# Stepwise replacements in a minibinder against peptide deformylase

The target is peptide deformylase from an unclassified Candidatus Omnitrophota organism.

Target sequence: MALLKVLEYPNPILTKKASLVSKNELKSLRFVQDMIDTMYHEDGVGLAAPQVAISKRIIVVSPDAQRGKERIYINPEIVESSKEEEIAVEGCLSLPGISCEVRRAKKIKLRSWDLNGAELAEEFENFSARVVQHEIDHLNGILLIDRVDFNRRQALLGSYRRL

Starting binder sequence: MLREDMEIMEFFIKRKFRKAERRKKNAKDPEELRKAEAFLELLKIYQKKLDEFKERYEKVGDDDPELERDFNKYMNELHRAVKAVAGEPLWRM

All structures and binding outcomes here are computed predictions, and none has been measured.

## F11L and R15Y

The starting design is the first reference. In its first helix, F11 rests against the target's D64 and A65, while R15 forms a salt bridge with target D43 and a hydrogen bond to the A65 backbone. With F11L and R15Y together, predicted affinity is essentially unchanged, so the reference stays.

L11 lies against D64 and Q66, and Y15 hydrogen-bonds to D43 and touches A65. The new contacts may roughly compensate for the old.

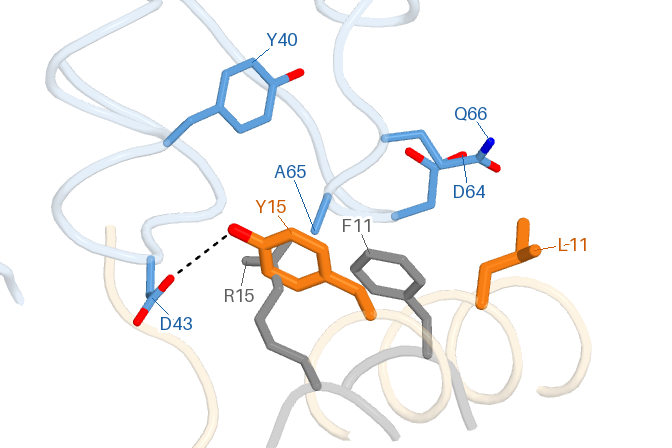
Binder replacements R15Y and F11L near target D43, D64, A65 and Q66, with old side chains gray, new ones orange and target residues blue. Each close-up shows one of several predicted models, with close polar atoms joined by dashes; some don't hold up in repeat predictions, and the text doesn't count them.

## R80W

R80, in the binder's third helix, makes a salt bridge with target E101. The R80W mutant is predicted to strengthen binding greatly and becomes the reference.

W80 lies against the target's V89 and S99, and neighboring binder residue H79 gains a hydrogen bond to S99. Covering this patch with a broad aromatic ring is probably worth more than a charge pair that must compete with water.

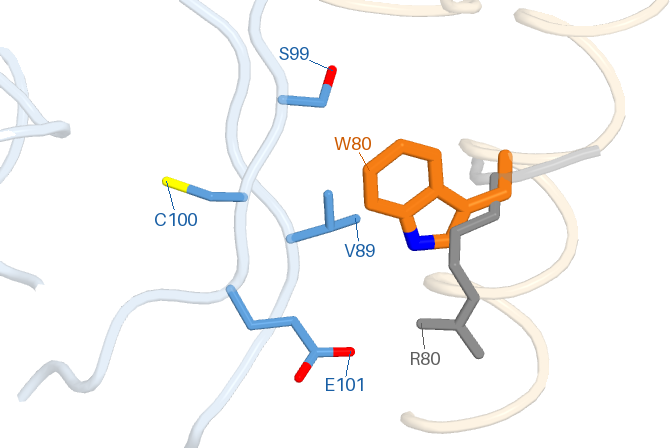
R80W with target V89, S99, C100 and E101.

## E68I and M93Q

Binder E68, in the third helix, pairs with target K106. The binder's last residue, M93, nestles among target V45, E90, F127, R130, V131 and H134, with backbone hydrogen bonds to G91 and L93. When E68I and M93Q are combined, predicted affinity falls sharply, and both are discarded.

I68 hardly reaches the target. Q93 keeps the backbone bonds and adds hydrogen bonds to E135 and the V131 backbone, but loses E90, F127 and R130. The missing salt bridge and a polar amide in a partly hydrophobic pocket could both contribute.

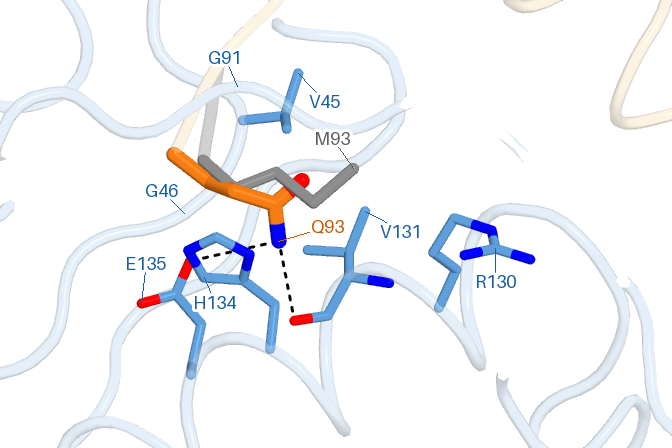
M93Q with target V45, R130, V131, H134 and E135.

## E68R

E68R reverses the charge of the binder residue paired with target K106. This mutant is inferior by the score, so E68 stays.

R68 puts a positive charge near the lysine, and binder N72 loses its hydrogen bond to the target's I87 backbone. Turning attraction into repulsion is the likely cost.

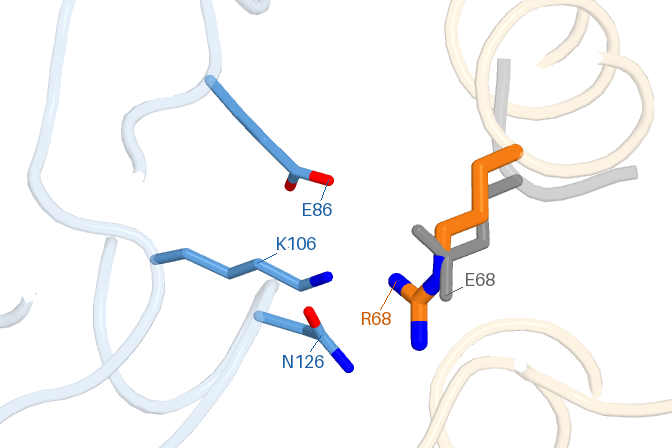
E68R with target E86, K106 and N126.

## F11N and R92Q

Binder F11 contacts target D64 and A65. R92, in the binder's tail, hydrogen-bonds to the backbones of target E42 and V45 and touches G91 and L93. Together, F11N and R92Q raise predicted affinity, and both enter the reference.

N11 only grazes D64 and Q66, while Q92 keeps the arginine's contacts. Elsewhere, binder W80 reaches target C100, and binder W91 bonds to the V89 backbone. Neither the ring at 11 nor the charge at 92 seems necessary, but the gain cannot be assigned to either replacement.

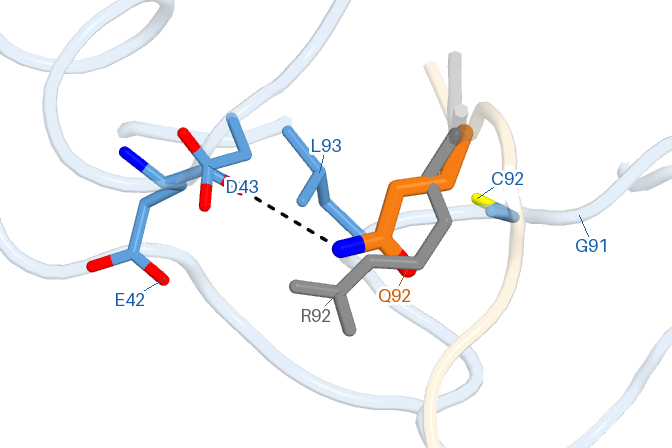
R92Q with target E42, G91, C92 and L93.

## L2G and I8L

In the binder's first helix, L2 brushes target N126, and I8 sits against P63, D64 and F127. The mutant carrying L2G and I8L is far inferior by the score and is dropped.

G2 has no lasting contact, L8 keeps the isoleucine's partners, and binder M1 loses its backbone hydrogen bond to target E125. Flexible glycine may loosen the start of the helix, though leucine could also fit less well.

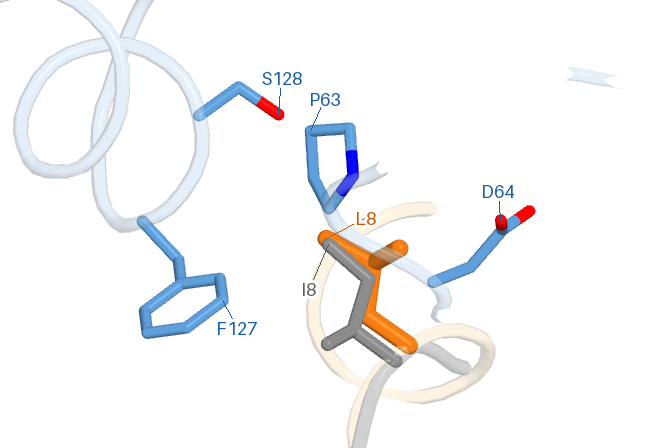
I8L with target P63, D64, F127 and S128.

## F12G

F12, in the binder's first helix, covers target V45, A65 and F127. F12G removes the side chain, yet predicted affinity holds about level. The reference keeps F12.

G12 makes no persistent contact, while binder K16 gains a salt bridge with target D43. That may offset the loss, or the ring may contribute less than its contacts suggest.

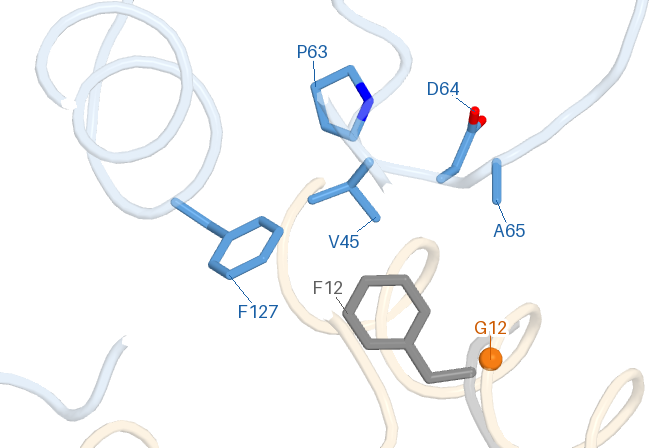
F12G with target V45, A65 and F127.

## F12K and W80I

Binder F12 touches target V45, A65 and F127, and binder W80 spans V89, S99 and C100. Pairing F12K with W80I is predicted to weaken binding severely, and neither is kept.

K12 touches D64 and hydrogen-bonds to the P63 backbone, while I80 scarcely meets V89. Given the earlier results at both positions, losing tryptophan is the likelier cause, although a lysine at 12 may carry its own penalty.

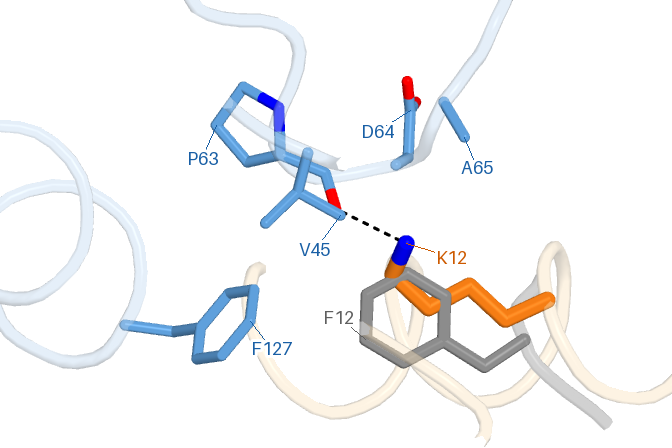
F12K with target V45, P63, D64, A65 and F127.

## E4Q

E4, early in the binder's first helix, hydrogen-bonds to target S128. E4Q is about equal by the score, leaving the reference as it is.

Q4 has no stable partner on the target. The original bond probably adds little, as is common where water can take its place.

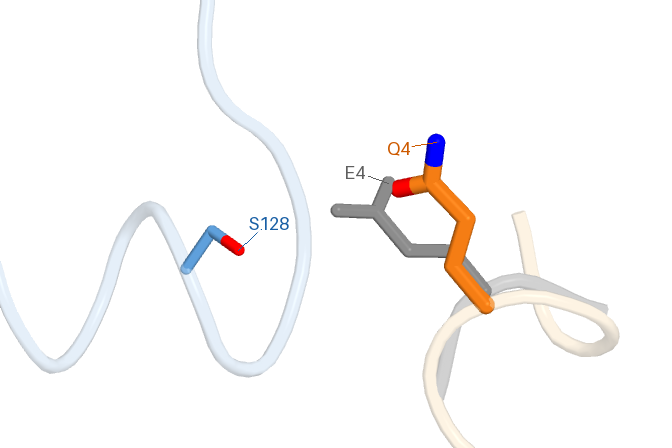
E4Q with target S128.

## D5N and K83T

Binder D5 hydrogen-bonds to the backbone of target F127. K83, in the binder's third helix, bonds to the target's G97 backbone and leans on S99. With D5N and K83T, predicted affinity drops steeply, and the mutant is set aside.

N5 preserves its hydrogen bond, but T83 loses touch with the target. Threonine is short and branched close to the backbone, so it may both fall short and suit the helix poorly. Losing the charge at 5 could matter too.

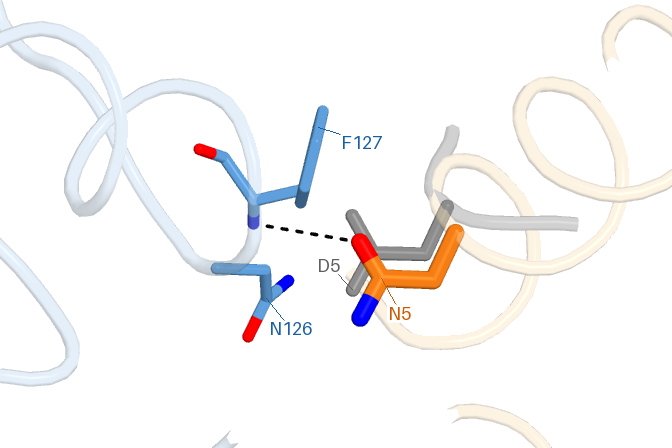
D5N with target N126 and F127.

## E10D

E10, in the binder's first helix, has no regular contact with the target. Shortening it with E10D makes no appreciable difference to predicted affinity, and the reference stands.

D10 also stays clear of the target, so a conservative replacement here has little to disturb.

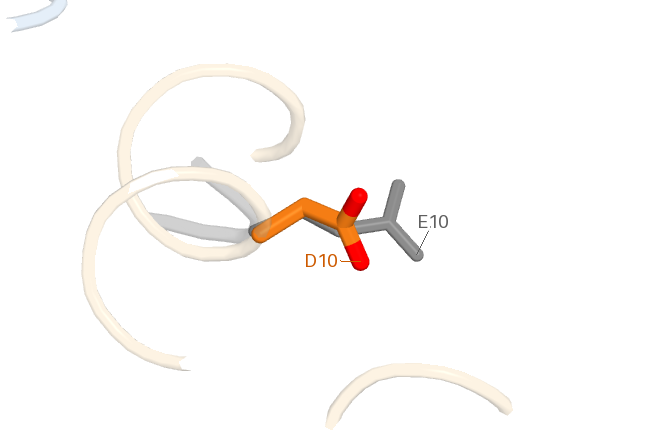
E10D, with no target residue close enough to be drawn.

## M93Y

In the current reference, binder M93 contacts target V45, G46, E90, V131 and H134, and its backbone bonds to G91 and L93. M93Y is predicted to weaken binding and is not adopted.

Y93 retains the backbone bonds and reaches F127 and R130. However, binder W91 loses its hold on target V89, and binder Q92 its bond to E42. The bulky ring may fit only by displacing the rest of the tail.

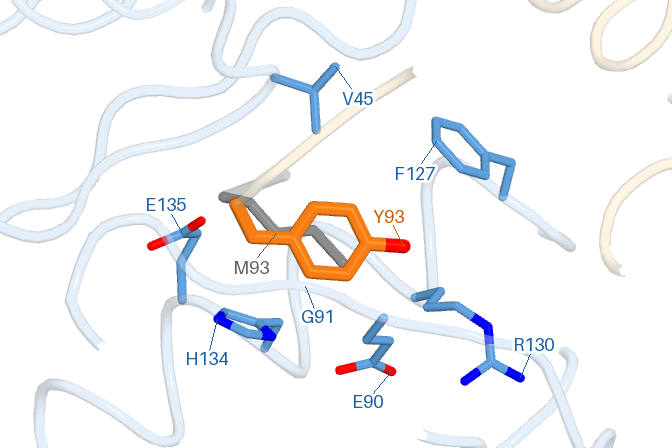
M93Y with target V45, E90, F127, R130 and H134.

## M93P

M93P puts proline in the same pocket, where the binder's methionine meets target V45, V131 and H134 and bonds to G91 and L93. Predicted affinity falls, so methionine remains.

P93 loses E90, V131 and the backbone bond to G91. Proline has no backbone NH to donate and a compact ring, which plausibly accounts for those losses.

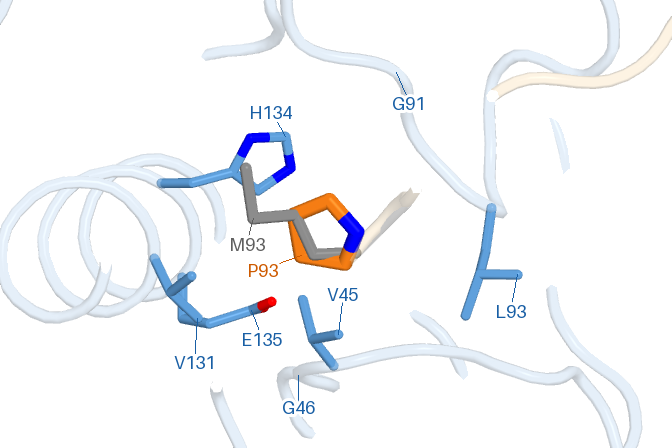
M93P with target V45, G91, L93, V131 and H134.

## I8L

I8L now comes alone, at the binder position facing target P63, D64 and F127. The mutant is inferior by the score, and I8 is retained.

L8 touches the same residues, and the only other loss is between binder W91 and target V89, so the contacts do not readily explain the result. Side-chain shape may matter. The steeper fall with L2G present suggests that glycine added a cost.

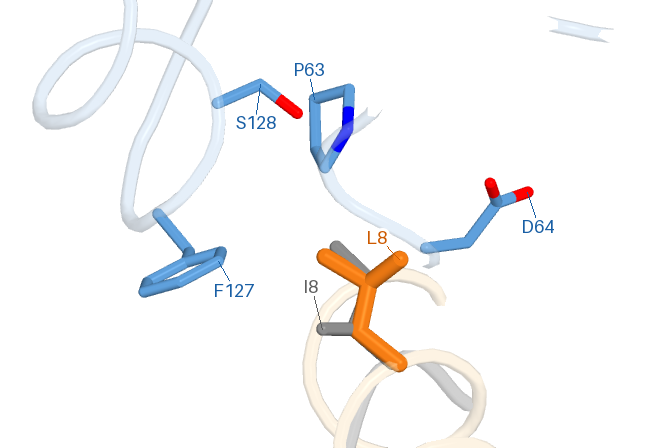
I8L with target P63, D64, F127 and S128.

## H79Y

H79, in the binder's third helix, touches target V89 and hydrogen-bonds to S99. H79Y is superior by the score and becomes the reference.

Y79 keeps both interactions and also presses against S99, while binder K83 gains a hydrogen bond to that serine. The larger ring probably covers the patch beside binder W80 more fully while still offering a polar group.

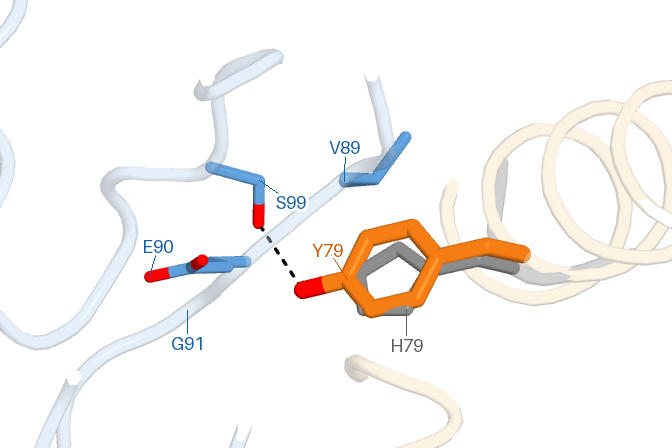
H79Y with target V89, E90, G91 and S99.

## K83W

Binder K83 now hydrogen-bonds to target S99 and the G97 backbone, and also rests on S99. Predicted affinity stays much the same with K83W, so lysine is kept.

W83 gives up both bonds and lies against G97. Its broad surface may compensate, which suggests that the lysine's bonds are replaceable.

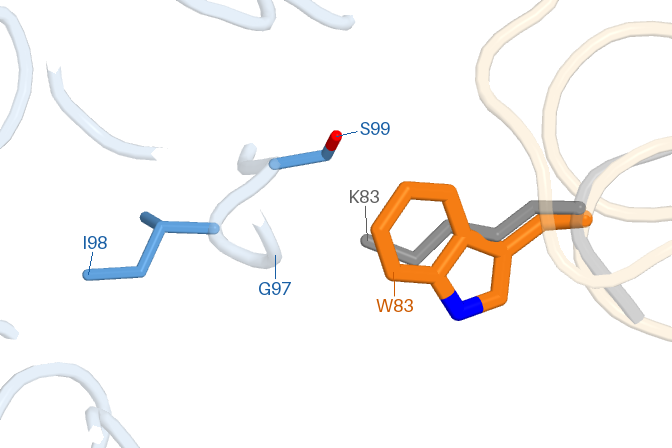
K83W with target G97, I98 and S99.

## The final design

The best design carries F11N, H79Y, R80W and R92Q. It is far superior to the start by the score, and its interface is predicted with confidence.

Final binder sequence: MLREDMEIMENFIKRKFRKAERRKKNAKDPEELRKAEAFLELLKIYQKKLDEFKERYEKVGDDDPELERDFNKYMNELYWAVKAVAGEPLWQM

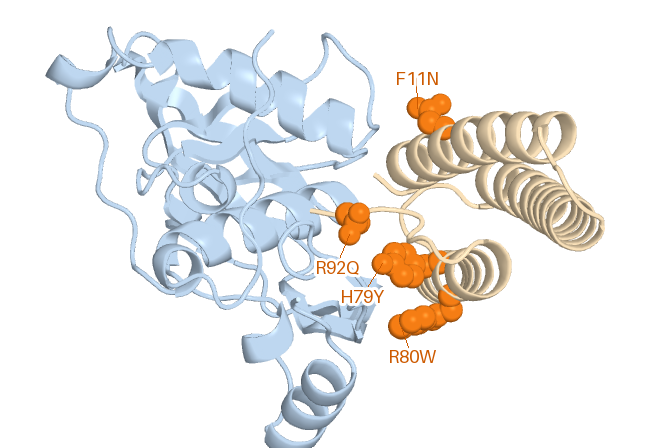
The final complex, with the target pale blue, the binder pale orange and side chains that differ from the start as orange spheres.

## What this target wants from a binder

The predictions favor large aromatic side chains over the target's V89 and S99, with tryptophan at binder position 80 giving the largest gain and tyrosine at 79 adding to it. Nearby, binder N72 and N76 hydrogen-bond to the target's backbone, though neither was varied. Position 68 favors an acid opposite target K106, and 83 accepts lysine or tryptophan, both long enough to reach G97.

In the binder's tail, the predictions favor flexible, hydrophobic methionine at 93 beside target V131 and H134, with backbone bonds from 92 and 93 to target V45, G91 and L93. In the first helix, position 8 prefers isoleucine to leucine, whereas 4, 10 and 12 each tolerate a replacement. Asparagine at 11 and glutamine at 92 are favored as a pair.

The predictions argue against arginine at 68 and tyrosine or proline at 93. G2, N5, K12, I68, I80, T83 and Q93 in the binder also warrant caution, although each appears only within an unfavorable pair.